The target is a general stress protein from Bacillales.

Target sequence: MKEIKSIEDWESVVEQSNEESVFLLKHSSTCPVSAAGYHAFEKFETDIPKYYLVVQASRPLSNEVASDLGIRHESPQLFLLKDGKAVWNASHYSISNSKIKLAVEANG

Starting nanobody, numbered sequentially rather than by an antibody scheme: QLQLVESGGGLVQAGGSMRLSCAASGTIQRMEIGWHRQAPGKQRELVAKILFGYTKYDDSVKGRFTISRDNTKNTVYLQMNSLKVEDTAVYYCAAWFLRDRYPEYWGQGTQVTVSS

Predicted structure:
């Protein structure tokens, strides 16, 4: 998984999503639920590129992602992005291997 | 309310070039911007779009048209080269946020007429 830290990194991820689906995880460095979601997502095997941001380290970036996507901020929160849009998202304990697998099968 | 104003249209001979401009009344930096066109009796179709650094073109104009933006002027351009009679249409500038599925803001349109 590759960390993004800047709004410019986020813009590049959005651009990439117009060519192929990408994942973005909002991770909280101080939350056990987020650590569980991070590990579940990290271990999920896929060819889809995986990105994450650390909310406490990159608050302006985290806010911009919520504003651009029009989806209320949560952490942990996992997005599947396609064509510049979140076609799926999950938060907290919903970030699980089975739900990520279904999202990939449905959205691709 | 964001307003979009197209300019630069007119009459041009086939093989010629023309540049359209779309001036926005506010910031468009976080928005996807597109040029659409509508020929008489046809449906409006997307010609080109730009989102940040990403551009995409309809196959019928690829290699001939170039979309670009100047965020400091809140302006988007469509450079049209090697114009063909079938490029004759009203050209519309449209803008939308990433969170929207469809264009929210439209300009009034500018006529492009390509004569043989």
């Amino acid at each position: 998984m590759k960390e993004i830290k800047s709004i410019e990194d986020w813009e590049s991820v959005v651009e990439q999503s117009n060519e192929e689906s990408v994942f973005l995880l909002k991770h909280s460095s101080t939350c056990p639920v987020s650590a569980a979601g991070y590990h579940a997502f990290e271990k999920f095997e896929t060819d889809i590129p995986k990105y994450y941001l650390v909310v406490q380290a990159s608050r302006p970036l985290s806010n911009e992602v919520a504003s651009d996507l029009g989806i209320r901020h949560e952490s942990p929160q996992l997005f599947l992005l396609k064509d510049g849009k979140a076609v799926w998202n999950a938060s907290h304990y919903s970030i699980s291997n089975s739900k990520i697998k279904l999202a990939v099968e449905a959205n691709g | 309310q964001l307003q979009l104003v197209e300019s630069g249209g007119g009459l041009v001979q086939a093989g010629g070039s023309m540049r359209l401009s779309c001036a926005a009344s506010g910031t468009i930096q976080r928005m996807e911007i597109g040029w659409h066109r509508q020929a008489p009796g046809k449906q409006r179709e997307l010609v080109a779009k730009i989102l940040f650094g990403y551009t995409k073109y309809d196959d019928s104009v690829k290699g001939r048209f170039t979309i670009s933006r100047d965020n400091t002027k809140n302006t988007v351009y469509l450079q049209m080269n090697s114009l063909k009679v079938e490029d004759t249409a009203v050209y519309y500038c449209a803008a939308w946020f990433l969170r929207d599925r469809y264009p929210e803001y439209w300009g009034q349109g500018t006529q492009v007429t390509v004569s043989s």

All structures and binding changes here are computed predictions, not lab measurements.

## Variant 1: F52K/G53R

With F52K/G53R on the binder, predicted affinity falls far below that of the parent sequence, meaning the best design so far. In the parent's CDR2 loop, F52 rests against target E11, V14 and E15, while the backbone of G53 hydrogen-bonds to E15. Positive charges might seem a natural match for those glutamates, yet the variant has no reliable docking position. Losing the aromatic ring or crowding the glycine's spot could each be responsible.

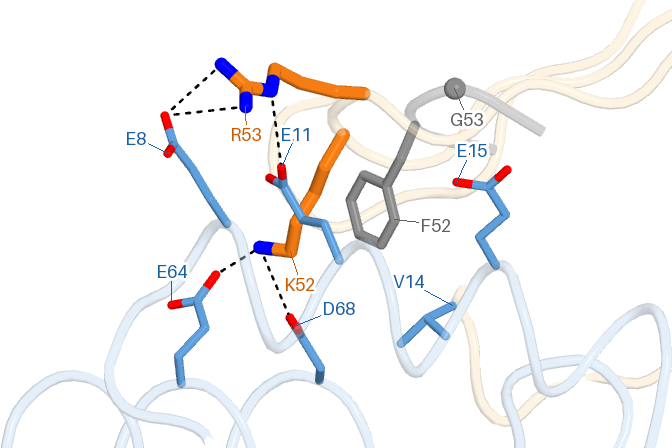
F52K/G53R near target E11, V14 and E15, with old side chains in gray, new ones in orange and target residues in blue. The close-ups each come from a single predicted structure, whose polar contacts are dashed; the text counts only contacts that most of the models share.

## Variant 2: L51I/G53S

If the binder undergoes L51I/G53S, its complex with the target is expected to form more readily. Binder L51 sits against target V14, whereas I51 only grazes V14, E15 and N18. S53 keeps the backbone hydrogen bond to target E15.

Elsewhere, binder K49 gains a hydrogen bond to target N18, and binder R30 stops packing against target E11 but keeps their salt bridge. The loop may settle a little differently, though neither edit can be credited alone. Both enter the parent sequence.

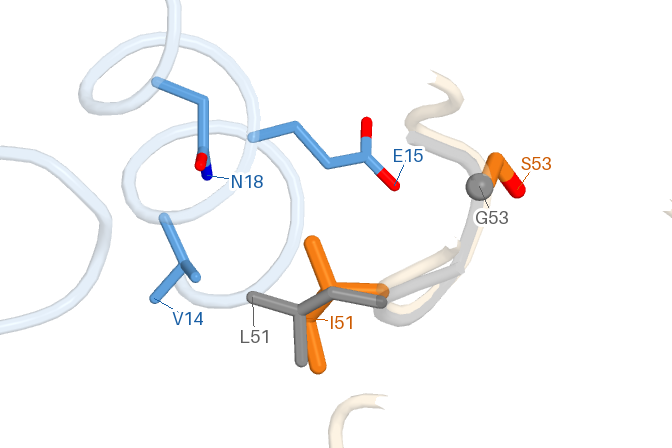
L51I/G53S beside target V14, E15 and N18.

## Variant 3: F52E/S53H

With F52E/S53H in place, the binder is predicted to underperform the parent sequence by a wide margin. The edits replace the ring lying on target E11, V14 and E15 and enlarge the residue whose backbone bonds to E15. No convincing binding arrangement emerges. A glutamate between two target glutamates probably brings repulsion, and histidine may add crowding.

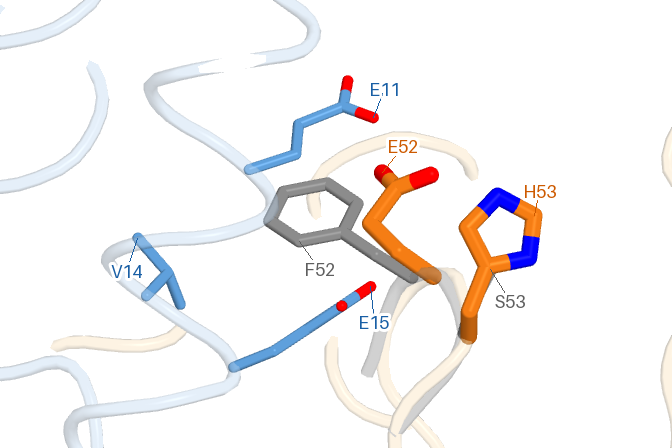
F52E/S53H overlaid on the parent's pose, with target E11, V14 and E15.

## Variant 4: R30K/L98P

Following R30K/L98P, the modelled complex shows severely impaired binding. In the parent sequence, R30 of CDR1 forms salt bridges with target E11, E64 and D68. L98 of CDR3 leans on target V14 and D68, and its backbone hydrogen-bonds to K85.

The variant's own contacts are uncertain. Lysine keeps the charge but may not span the acidic cluster as arginine's broad tip does, while proline shortens the hydrophobic side chain and constrains the backbone.

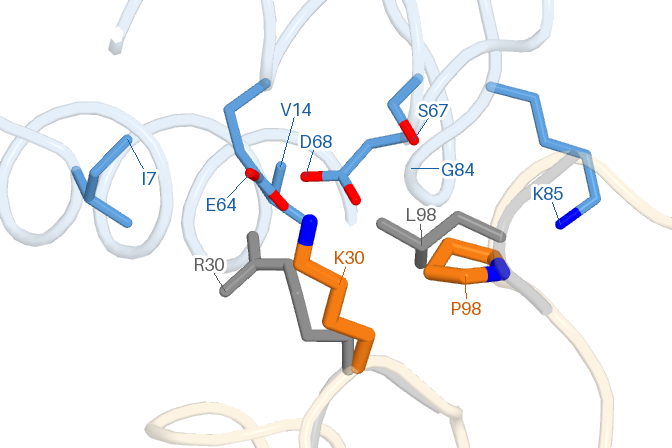
R30K/L98P on the parent's pose, near target V14, E64, D68 and K85.

## Variant 5: F52R/D100S

The F52R/D100S variant is predicted to bind much less tightly than the parent sequence. It gives up the phenyl ring over target E11, V14 and E15, and alters binder D100, whose backbone hydrogen-bonds to target K85. The new residues cannot be placed with confidence. Arginine may be a poor cover for the nonpolar V14, but its effect cannot be separated from that of D100S.

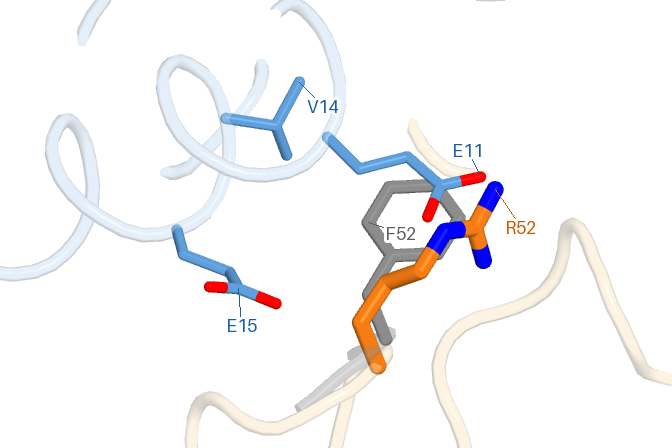
F52R superimposed on the parent's pose, beside target E11, V14 and E15.

## Variant 6: F52Y/R99M

Putting F52Y/R99M on the binder sharply lowers computed affinity. In the parent sequence, R99 hydrogen-bonds to the backbone of target S67, pairs backbone to backbone with D68, and lies against L69 and G70. Methionine has no side-chain donor for the S67 bond, and tyrosine adds a hydroxyl to the ring that covers target V14. With no dependable structure for the complex, either edit could be the cause.

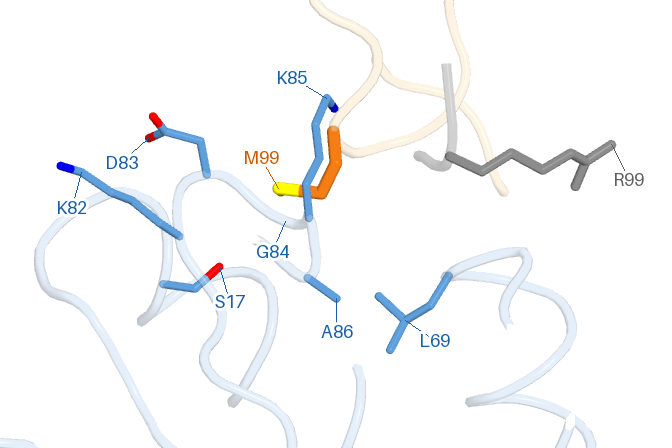
R99M on the parent's pose, with target residues including L69, D83, G84 and K85.

## Variant 7: R99K

If the binder takes R99K alone, the complex is predicted to form far less readily, and its geometry becomes uncertain. Lysine preserves the positive charge, so charge alone does not seem to be what this position supplies. Arginine's flat guanidinium group and longer reach probably let it bond to the backbone of target S67 while the residue lies along L69 and G70.

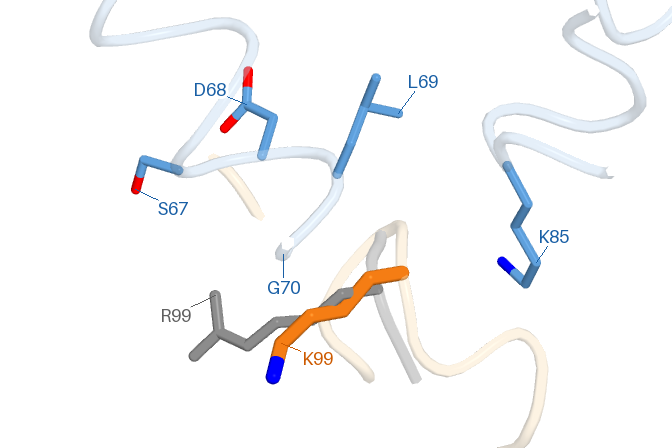
R99K overlaid on the parent's pose, next to target S67, D68, L69 and G70.

## Variant 8: R30Y

With R30Y in place, the modelled binder falls well short of the parent sequence. It finds no clear docking position, and a neutral tyrosine cannot reproduce the arginine's salt bridges to target E11, E64 and D68. Because this edit comes alone, it points to R30 as an important anchor, most likely through its pairing with that acidic cluster.

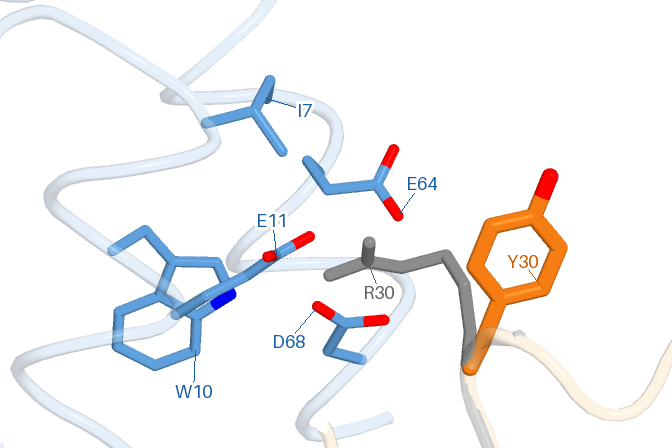
R30Y on the parent's pose, among target I7, W10, E11, E64 and D68.

## Variant 9: I51L/R99S

Following I51L/R99S, predicted binding is greatly impaired, and the new contacts cannot be trusted. Binder I51 only brushes target V14, E15 and N18, and leucine fits there in the starting design. That makes R99S the likelier cause, since serine is probably too short to replace arginine along target S67, L69 and G70. The pair does not isolate it, however.

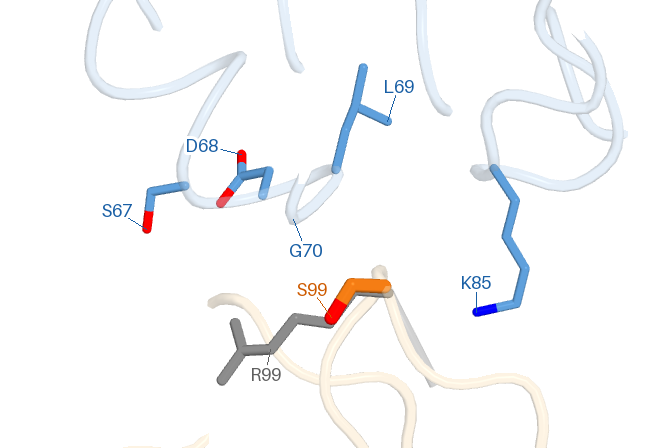
R99S with target S67, D68, L69, G70 and K85.

## Variant 10: D100A

The D100A variant is expected to hold the target far less tightly than the parent sequence does, and it has no well-defined bound position. Binder D100 contacts target K85 through a backbone hydrogen bond, which alanine could also make, so that contact does not explain the loss. The aspartate may help shape CDR3 or offer a favorable charge near the lysine.

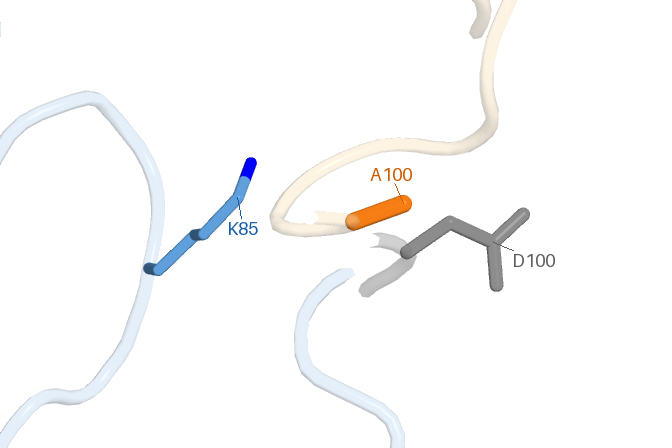
D100A superimposed on the parent's pose, beside target K85.

## Variant 11: L98G/R99Y

With L98G/R99Y on the binder, computed affinity drops steeply relative to the parent sequence. Glycine removes the side chain that meets target V14 and D68 and may loosen the loop. Tyrosine puts a rigid ring where arginine reaches the backbone of target S67. Either change could unseat CDR3, but the modelled complex is too uncertain to show how.

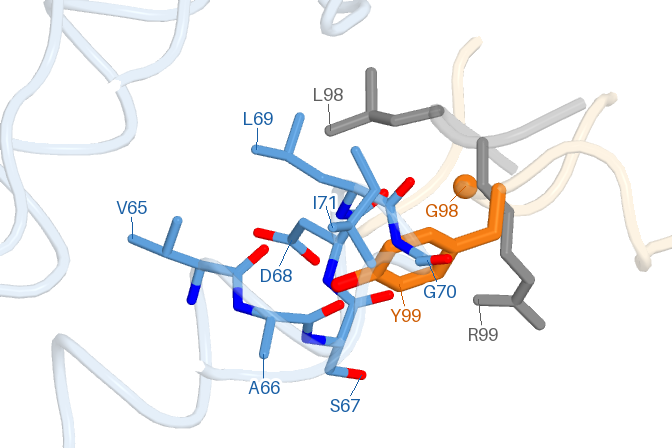
L98G/R99Y on the parent's pose, along the target stretch from V65 to I71.

## Variant 12: S53E

If the binder undergoes S53E, the complex is expected to form much less readily. The backbone of binder S53 hydrogen-bonds to target E15, so the edit would put a negative side chain right beside another. No reliable docking remains. Repulsion is a plausible reason, but so is size, since the variants carrying arginine or histidine here also fare poorly, albeit alongside other edits.

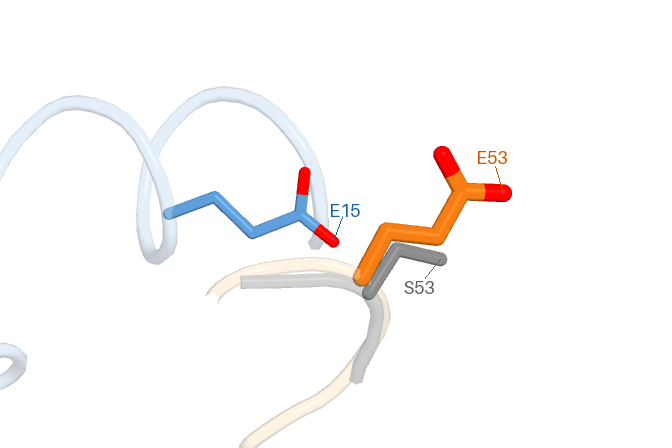
S53E overlaid on the parent's pose, next to target E15.

## Variant 13: F52Y

With only F52Y in place, the binder is predicted to trail the parent sequence badly. One added hydroxyl on the ring that covers target E11, V14 and E15 is enough to leave the binder without a clear placement. The site may lack the room or the hydrogen-bond partner for a polar tip. A need for a snug, nonpolar ring would also fit the lysine, glutamate and arginine variants.

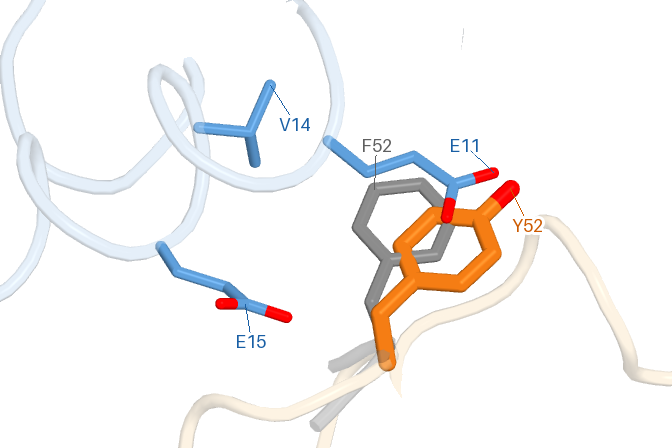
F52Y on the parent's pose, against target E11, V14 and E15.

## Variant 14: E32N/I51L

Following E32N/I51L, the complex shows far weaker computed binding and no settled arrangement. Both binder positions are marginal in the parent sequence: E32 just skims target K85, and I51 lightly touches V14, E15 and N18. Such slight contacts do not account for so large a drop, and neither edit is tested alone.

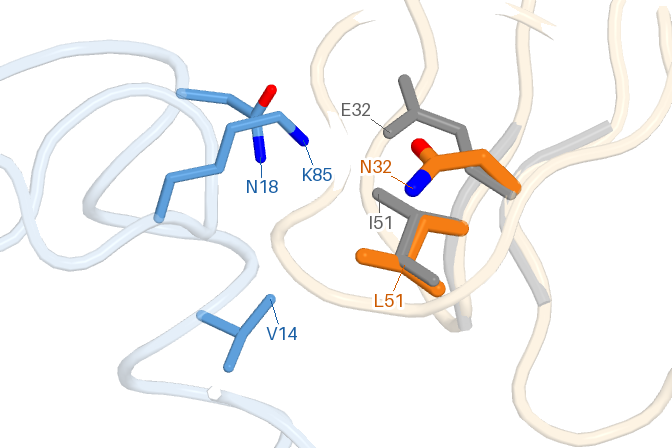
E32N/I51L superimposed on the parent's pose, with target V14, N18 and K85.

## Variant 15: R101P

The R101P variant is predicted to bind more tightly than the parent sequence. Arginine and proline alike make only glancing contact with target K85, so the contacts offer no explanation. Proline restricts backbone motion and may steady CDR3 in a shape that presents binder L98 and R99 to the target. R101P joins L51I/G53S in the parent sequence.

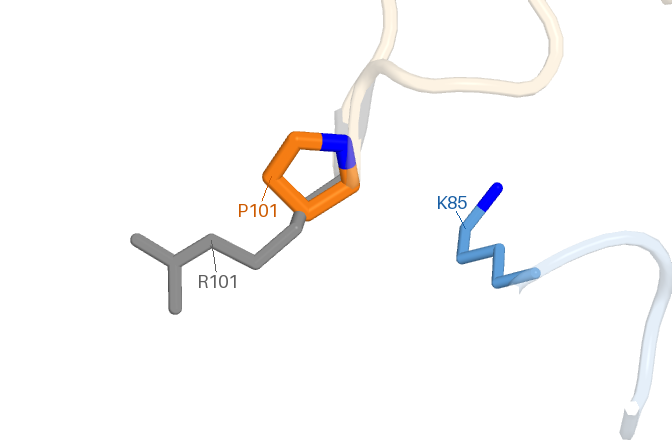
R101P near target K85.

## Variant 16: R30H/L98V

Adding R30H/L98V to the binder takes predicted affinity far below that of the updated parent sequence, leaving the contacts unresolved. Histidine is shorter than arginine and mostly neutral, so it is unlikely to sustain the salt bridges to target E11, E64 and D68. Valine stays hydrophobic but may not reach target V14 and D68 as leucine does. The loss could come from either edit or both.

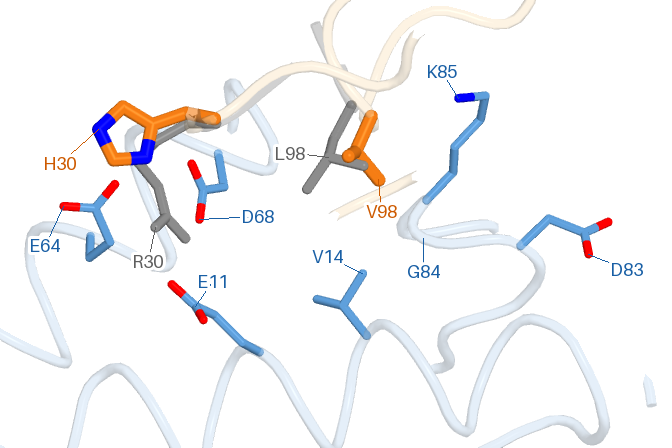
R30H/L98V on the parent's pose, near target E11, V14, E64, D68 and K85.

## Variant 17: Q29R/E32Y

If the binder undergoes Q29R/E32Y, the complex is predicted to form more readily. Neither CDR1 position holds a consistent target contact in the current parent sequence. Afterward, R29 makes a salt bridge with target E11, while Y32 rests against target N18 and hydrogen-bonds both to it and to the backbone of D83.

In CDR3, binder L98 picks up contact with target G84, and both L98 and D100 lose their backbone hydrogen bonds to target K85. The new contacts appear to outweigh those losses, though each edit's share is unknown. Both edits are kept.

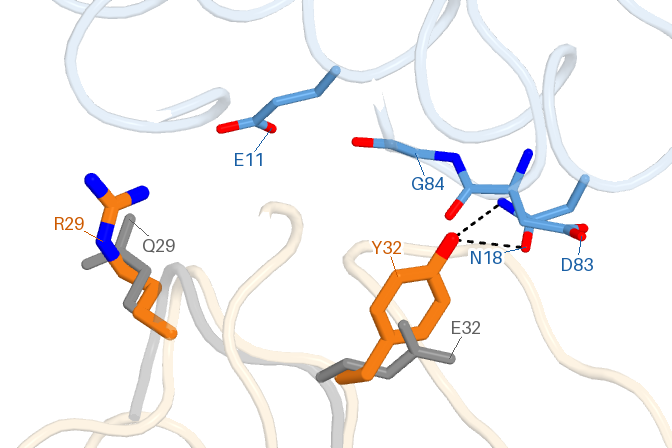
Q29R/E32Y with target E11, N18, D83 and G84.

## What this target wants

The best design overall carries Q29R/E32Y/L51I/G53S/R101P. Its predicted binding is far better than that of the starting nanobody, and its interface is modelled with confidence.

Final sequence: QLQLVESGGGLVQAGGSMRLSCAASGTIRRMYIGWHRQAPGKQRELVAKIIFSYTKYDDSVKGRFTISRDNTKNTVYLQMNSLKVEDTAVYYCAAWFLRDPYPEYWGQGTQVTVSS

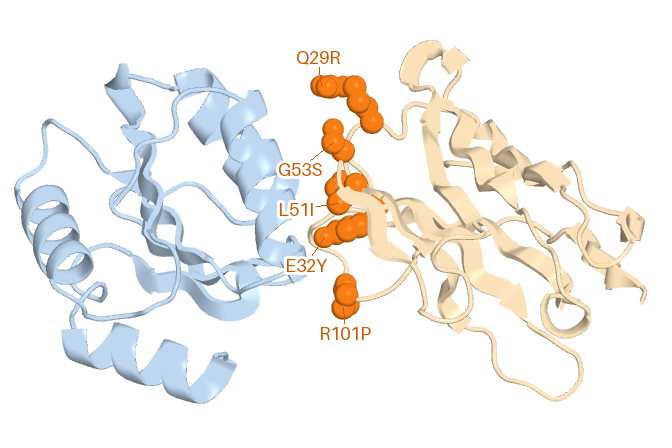
The whole final complex, with the target in pale blue, the binder in pale orange and side chains that differ from the start as orange spheres.

The predictions favor a binder that meets the target's acidic helices with arginine and covers target V14 with nonpolar side chains. Binder R30 pairs with target E11, E64 and D68, while binder F52 and L98 share V14. Binder R99 bonds to the backbone of target S67 and rests on L69. Single edits support the choices at positions 30, 52 and 99, whereas the case for leucine at 98 rests on its contacts and on paired edits.

Around that core, the favored binder has a small residue at 53, aspartate at 100 and proline at 101. Isoleucine at 51 is favored together with S53, and R29 together with Y32, a pair that reaches target E11, N18 and D83. Binder Y54 lies against target E15, N18 and E19 and hydrogen-bonds to E19, though no variant tests it.

The predictions argue against charged or polar replacements for binder F52, acidic or bulky residues at 53, and giving up the arginine at 30 or 99. Even conservative swaps deserve caution here, since F52Y and R99K each carry a large cost in predicted binding.